# Substitutions in a nanobody modeled against RaiA

The target was ribosome-associated translation inhibitor RaiA from the FCB group.

Target sequence: MAVRINSRHTKLSDKTKDHIENACAKLDHFFDGIIDCEVVLERRKKHGTAVEIIVKVPHQTLVGRAESEDDNLFKSIDDAGDRVGTQLKKYHDKLVEHR

Starting nanobody, numbered sequentially along the chain: EVQLVESGGGLVQPGGSLRLSCAASGRTSRIRAAGWYRQAPGKGRELVAGIKLLLGRTGYADSVKGRFTISRDNAKNTLYLQMNSLRPEDTAVYYCAFRKRVPFDLSPGDVDYWGQGTLVTVSS

Folding the sequences together gives this model.
Amino acid sequence: MAVRINSRHTKLSDKTKDHIENACAKLDHFFDGIIDCEVVLERRKKHGTAVEIIVKVPHQTLVGRAESEDDNLFKSIDDAGDRVGTQLKKYHDKLVEHR
Amino acid sequence: EVQLVESGGGLVQPGGSLRLSCAASGRTSRIRAAGWYRQAPGKGRELVAGIKLLLGRTGYADSVKGRFTISRDNAKNTLYLQMNSLRPEDTAVYYCAFRKRVPFDLSPGDVDYWGQGTLVTVSS
């Protein structure tokens, strides 16, 4: 799985990059055929940071989104990961059902 | 289970170069970070160079920065350490290390898999 970060208007600390890598690494537990993973971070004008985790699998693109009012970036990364992880599990379950 | 086998150690003169290799086998798809540690006589294991595999981020101990380069060959499932401008104080057993998680600044106790070690001796 290849991982890319696109951080608009924000330079990311090493600890934040570590957190992103760990969140993305969990996705392999749901489906080991992930083609590409892009994490997009965008600073919002009013508050917080919007996080999108965009996962490419055969024939589909899955997206998990999260944003936090309290500007808790690590929580937003985790929530986006959980949301795309749920989609990955559903995608994988449909594949094994159709054999 | 992951098995790591280091090679490329040996005796070299000060100023010389060596390239260490770490061949990985087994279930490596879950590995997220890899690195080289070294242990000199009477000292603990210390991190020399590391790579965080998903984003390809590298880091080096200050004592080797500019002289050592960590790299990988994904097709061969092999990790390398290119060691240039070797000094007597680089003499140590060098260990390949693999980790399932990506916390930076980990102690040796957070390594999931170790190789057997390869001896590097830098001597006149």

All complexes were modeled, so the binding outcomes are predictions rather than measurements.

## Trial 1: R32L+R57Y

In the nanobody, R32 (CDR1) lay against target A25 and formed a salt bridge with target D28, while R57 (CDR2) lay against target K17 and paired with target D18 and E21. R32L+R57Y was predicted to be severely damaging, and the starting design remained the reference. The variant could not be placed reliably, probably because it had lost positive charge facing acidic residues, although neither substitution was isolated.

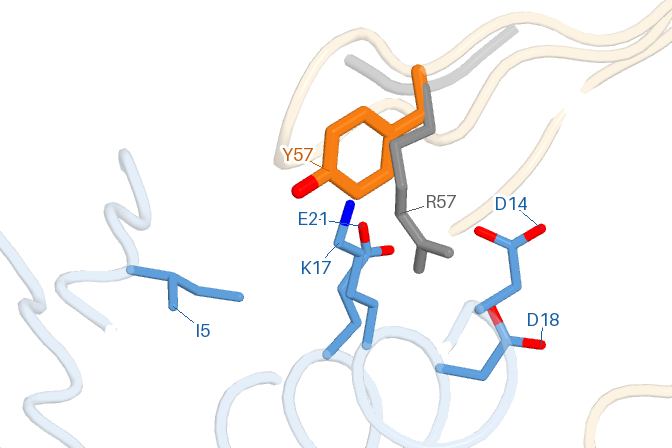
R57Y laid onto the earlier design's pose, with the old side chain gray, the new one orange, and target I5, D14, K17, D18 and E21 blue. These views use one predicted model apiece and draw its polar contacts as dashes; a bond that most other predictions lack is treated as absent in the text.

## Trial 2: R30K

R30K replaced a CDR1 arginine that hydrogen-bonded to the backbone of target D28. Predicted affinity was essentially unchanged, and the substitution was not kept. K30 only grazed D28, suggesting that the arginine's bond contributed little.

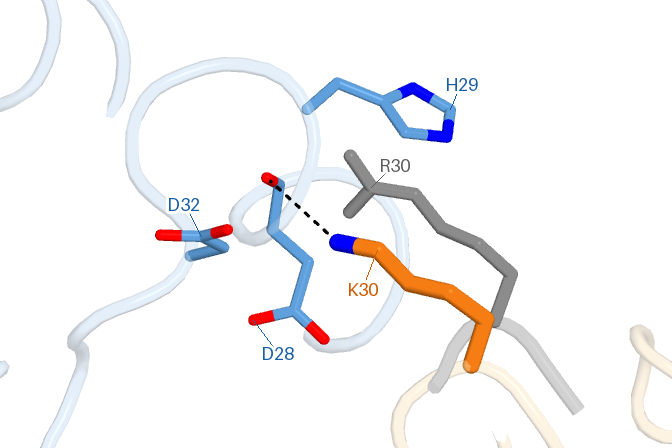
R30K beside target D28, H29 and D32.

## Trial 3: S29R+K52R

Binder S29 (CDR1) had marginal contact with target D28, and K52 (CDR2) formed a salt bridge with target D18. S29R+K52R was predicted to be tolerated but did not displace the reference. R29 merely brushed target D28 and D32, R52 lay against D18 and kept the bridge, and binder L54 gained a backbone hydrogen bond to target E21. Either basic residue appeared adequate at position 52.

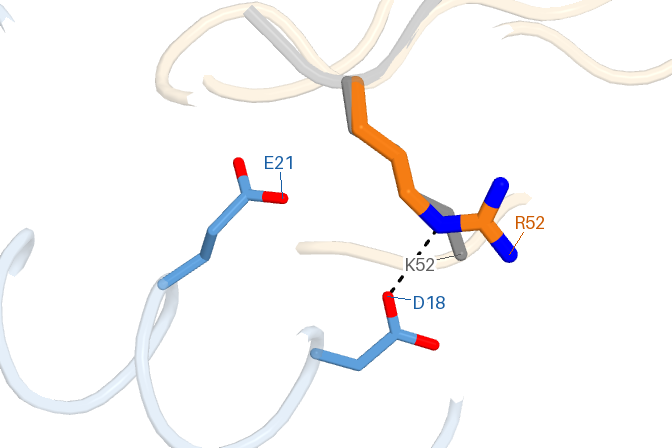
K52R beside target D18 and E21.

## Trial 4: R57Y+V102K

R57Y+V102K replaced the arginine paired with target D18 and E21, along with a CDR3 valine resting on E21. Predicted affinity decreased sharply, and the pair was discarded. No dependable complex emerged. Loss of the R57 salt bridges was a plausible cause, but the lysine's effect could not be separated.

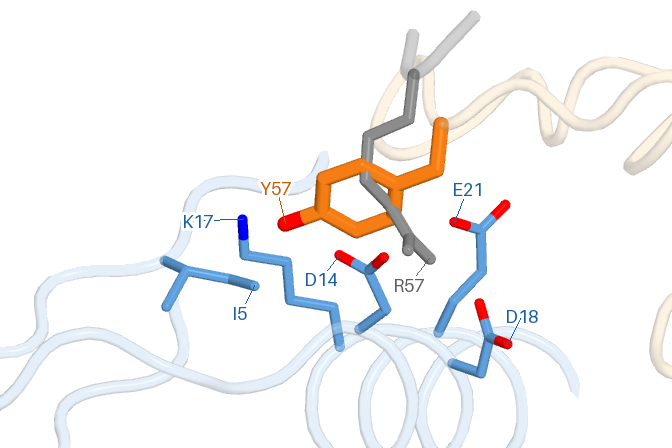
R57Y near target K17, D18 and E21.

## Trial 5: R101H

R101H altered a CDR3 residue with no persistent target contact. The variant scored about level with the reference and was not retained. Histidine made no lasting contact either, consistent with a position contributing little to the interface.

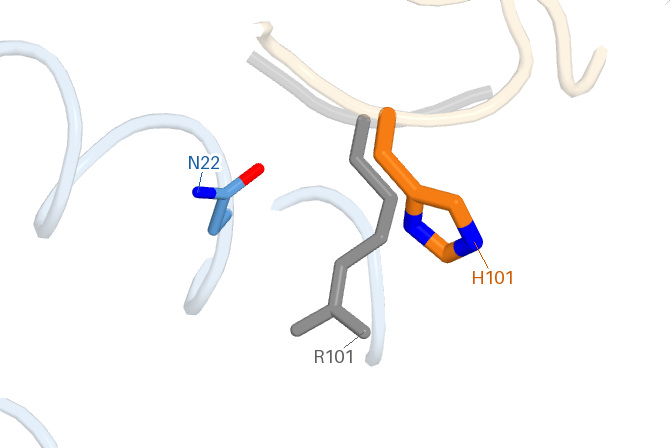
R101H shown with target N22.

## Trial 6: L54N

Binder L54 (CDR2) nestled against target V3, E21 and A25, between a strand and a helix. L54N was expected to reduce affinity greatly and was dropped. The binding mode became uncertain. Asparagine is near leucine in size but polar, so this site probably required a hydrophobic side chain.

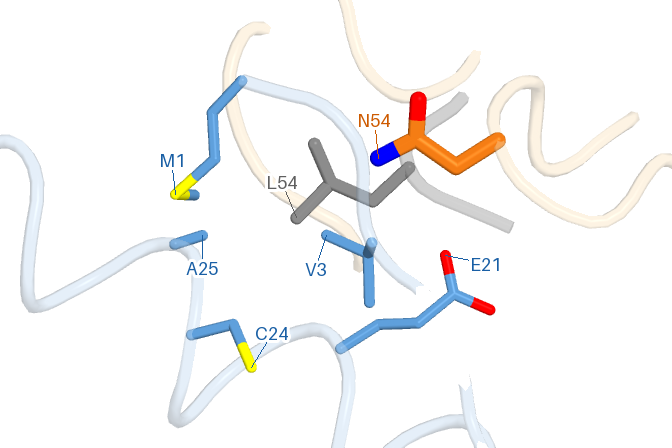
L54N among target M1, V3, E21, C24 and A25.

## Trial 7: L55W

The neighboring L55 contacted target V3, I5 and E21, and its backbone hydrogen-bonded to E21. L55W scored far below the reference, which stayed in place. The variant had no well-defined position on the target. Tryptophan is also hydrophobic, so its bulk or shape was the likely problem.

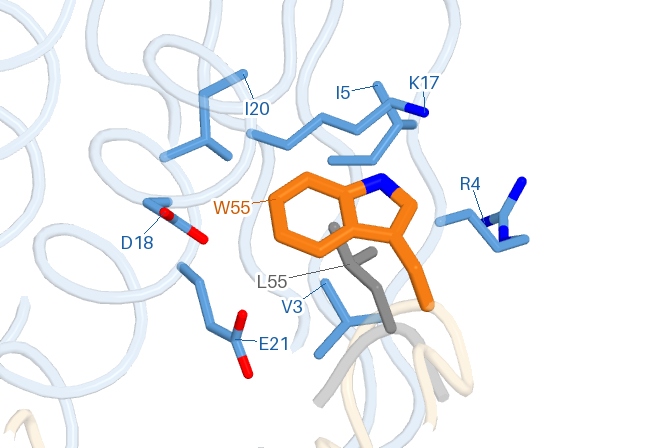
L55W near target V3, I5, K17 and E21.

## Trial 8: R30H+R32Y

R30H+R32Y replaced the CDR1 arginines that engaged target D28, R30 by a hydrogen bond to its backbone and R32 by a salt bridge. The pair was predicted to be advantageous, and the variant became the reference.

H30 lay against target D28 and H29 and hydrogen-bonded to target D32. Y32 covered target A25, D28 and H29 and hydrogen-bonded to D28. Elsewhere, binder L54 gained a backbone-to-backbone hydrogen bond with target V3, R57 gained a salt bridge with target D14, and V102 shifted from target E21 to N22. The rings probably fitted the helix surface better while still offering polar groups to the aspartates, though neither could be credited alone.

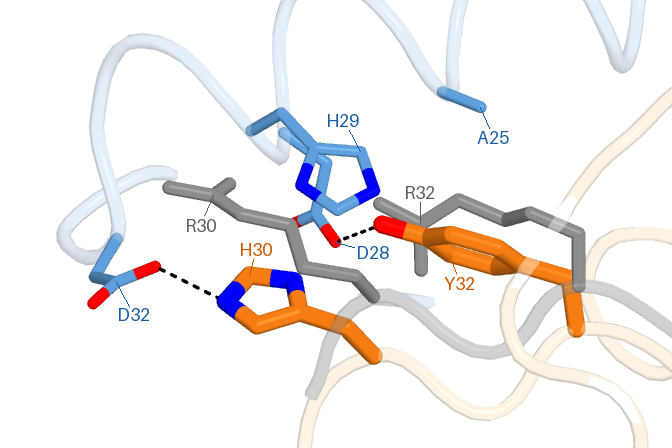
R30H+R32Y beside target A25, D28, H29 and D32.

## Trial 9: Y32D

Y32D removed the new tyrosine from its seat on target A25, D28 and H29. It was predicted to impair binding severely, so tyrosine stayed. No reliable complex was obtained. Aspartate lacks the ring's contact surface and would probably be repelled by target D28.

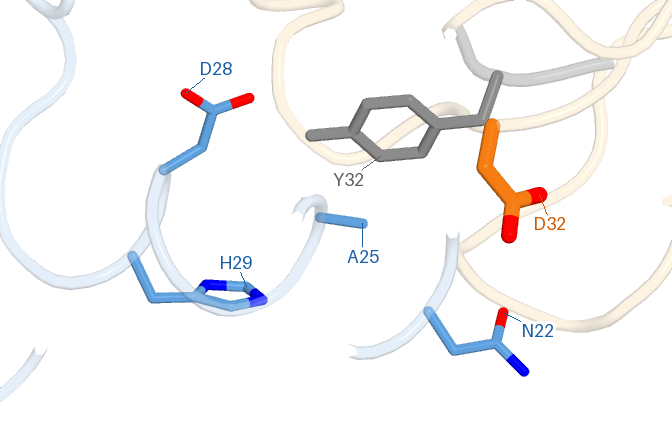
Y32D near target N22, A25, D28 and H29.

## Trial 10: Y32H+R57Q

Binder Y32 hydrogen-bonded to target D28, while R57 now paired with target D14, D18 and E21, bonded to the D14 backbone and lay along K17. With Y32H+R57Q, predicted affinity decreased steeply, and the reference stood. The variant's placement was unresolved. Glutamine can donate hydrogen bonds but cannot form salt bridges, a likely cost, although the smaller ring at position 32 may also have mattered.

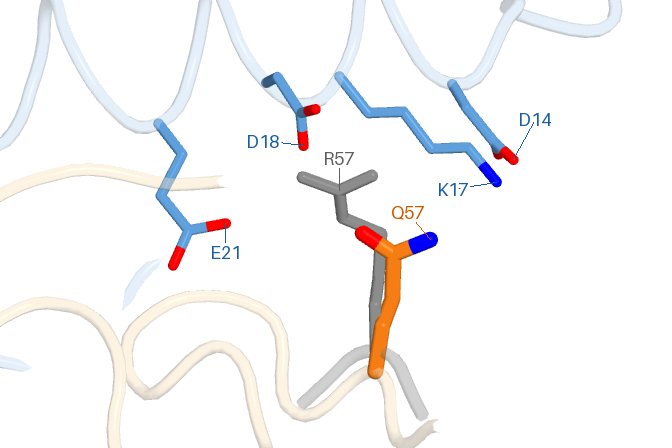
R57Q beside target D14, K17, D18 and E21.

## Trial 11: R57L

R57L changed only the arginine facing target D14, K17, D18 and E21. This substitution was predicted to be highly damaging and was rejected. The model gave no trustworthy binding geometry, suggesting that hydrocarbon contact could not replace a positive charge among these carboxylates.

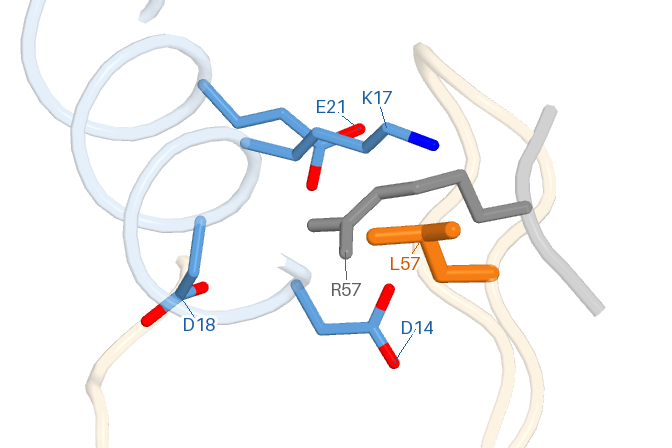
R57L beside target D14, K17, D18 and E21.

## Trial 12: P103E

Binder P103 (CDR3) only skimmed target N22. P103E was predicted to be tolerated, without a gain, and was not carried forward. E103 made no stable contact, binder K52 gained contact and a salt bridge with target E21, and L55 lost its backbone hydrogen bond to E21. These shifts may have offset each other.

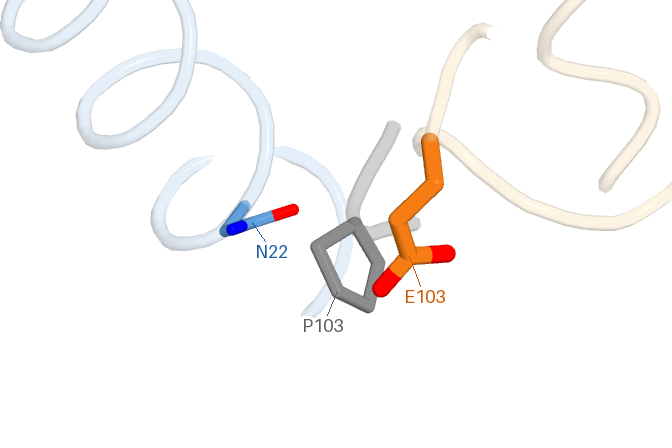
P103E shown with target N22.

## Trial 13: R57F

R57F put an aromatic ring in place of the arginine paired with target D14, D18 and E21. The variant scored far below the reference and was set aside. It adopted no convincing pose. As with leucine, the likely cause was a nonpolar group facing an acidic patch.

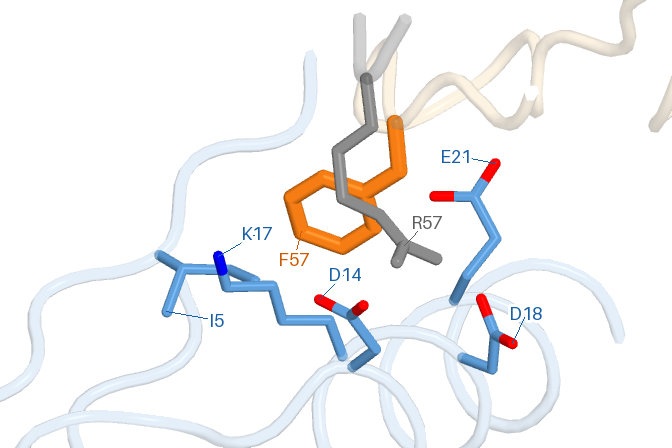
R57F near target D14, K17, D18 and E21.

## Trial 14: R99A

R99A shortened a CDR3 arginine that had no steady contact with the target. Predicted affinity increased, and this variant became the reference. A99 also lacked steady contact, and binder R57 lost its salt bridge and hydrogen bond to target D14. The contacts therefore did not explain the gain, which may have reflected a change in CDR3 conformation.

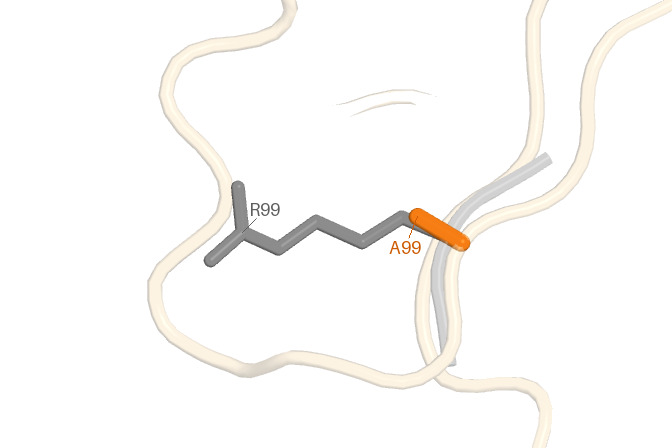
R99A, with no target residue close enough to be drawn.

## Trial 15: L55K

In the reference, L55 rested against target V3, I5, K17 and E21. L55K was expected to reduce affinity markedly and was not adopted. No reliable arrangement was found. Lysine would probably bring a charge against nonpolar V3 and I5 and close to the like-charged K17.

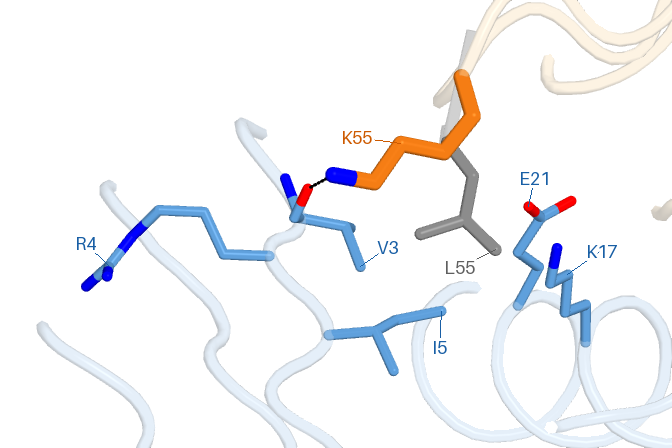
L55K among target V3, R4, I5, K17 and E21.

## Trial 16: L106G

L106G removed a CDR3 side chain with no lasting target contact. It was predicted to improve binding substantially and was incorporated into the reference. G106 made no lasting contact either, so the contacts offered no explanation. Glycine's small size or backbone freedom may have let the loop settle more favorably.

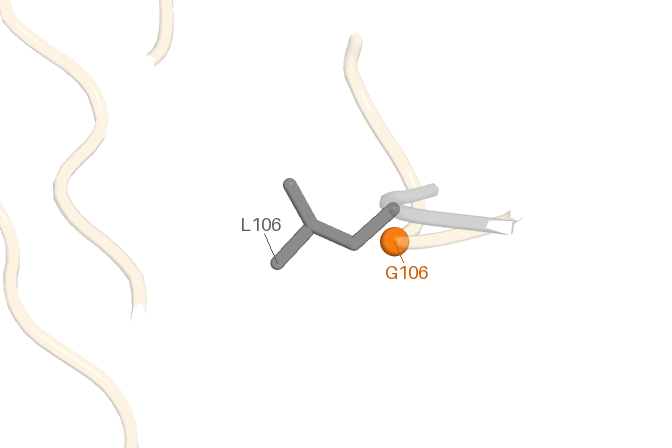
L106G, with no target residue near enough to be shown.

## Trial 17: K52N+V102L

Binder K52 formed a salt bridge with target D18, and V102 contacted target E21 and N22. K52N+V102L was predicted to be strongly damaging, leaving the reference unchanged. The complex could not be modeled with confidence. The lost charge, crowding by the larger leucine, or both could have been responsible.

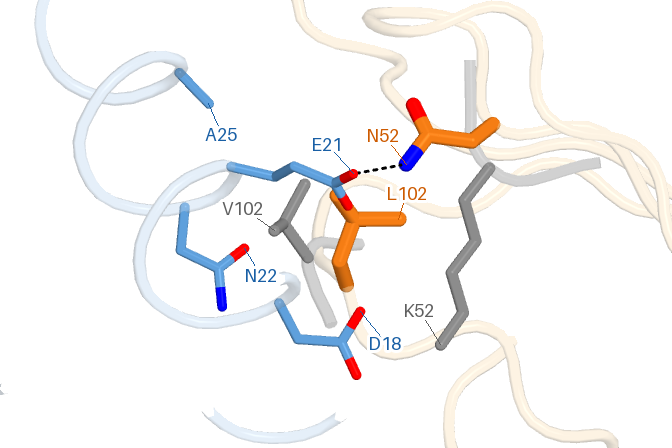
K52N+V102L near target D18, E21, N22 and A25.

## Trial 18: H30R+Y32R

H30R+Y32R restored the starting CDR1 arginines where H30 engaged target D28, H29 and D32, and Y32 engaged target A25 and D28. Predicted affinity decreased greatly, and the rings were retained.

R32 contacted A25, hydrogen-bonded to its backbone and regained the D28 salt bridge, but R30 only brushed D28 and H29. Binder L54 lost contact with target M1, and V102 traded its packing against target E21 and N22 for contact with D18 and a backbone hydrogen bond to N22. Together with trial 8, this suggested that fit mattered more here than positive charge.

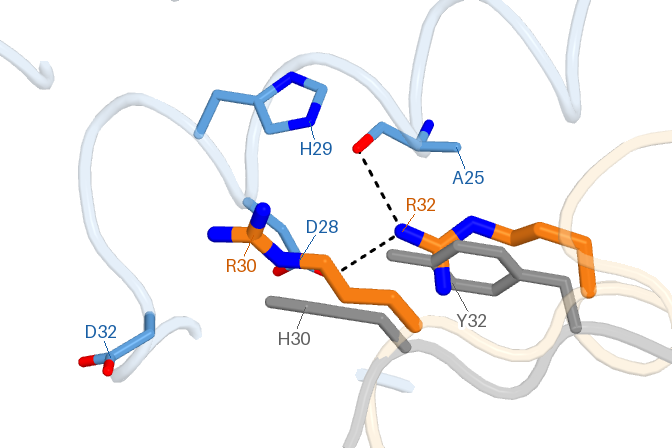
H30R+Y32R beside target A25, D28, H29 and D32.

## R30H+R32Y+R99A+L106G

The best design carried R30H+R32Y+R99A+L106G. It scored far above the starting nanobody, and its interface was predicted with confidence.

Final sequence: EVQLVESGGGLVQPGGSLRLSCAASGRTSHIYAAGWYRQAPGKGRELVAGIKLLLGRTGYADSVKGRFTISRDNAKNTLYLQMNSLRPEDTAVYYCAFAKRVPFDGSPGDVDYWGQGTLVTVSS

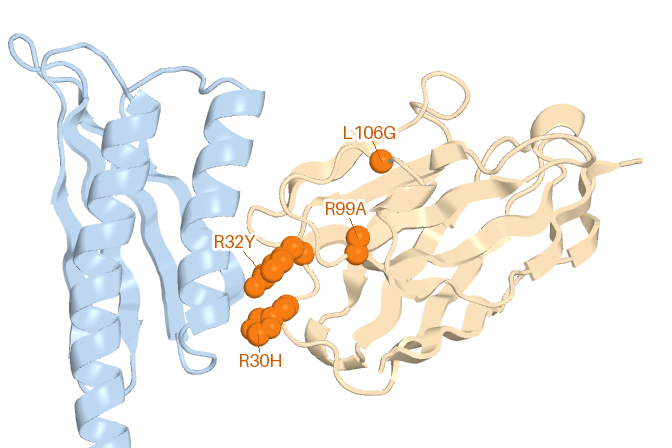
The whole final complex, with the target pale blue, the binder pale orange, and side chains differing from the start as orange spheres.

## What the predictions favored against RaiA

The modeled interface rested mainly on CDR2 and CDR1. The predictions favored leucines at binder positions 54 and 55, against the target strand bearing V3 and I5 and the helix around E21. They also favored positive charge toward target D18 and E21, with arginine at 57 and lysine or arginine at 52. Around target A25, D28, H29 and D32, histidine at 30 together with tyrosine at 32 was preferred to arginines, despite the nearby acids. In CDR3, V102 contacted the helix, positions 101 and 103 tolerated the substitutions tried, and alanine at 99 and glycine at 106 were advantageous without steady target contact.

The predictions disfavored a polar residue at 54, a bulky or charged one at 55, and an acid at 32. Every variant that removed the positive charge at 57 or 52 scored far lower, although only at 57 was that loss tested alone.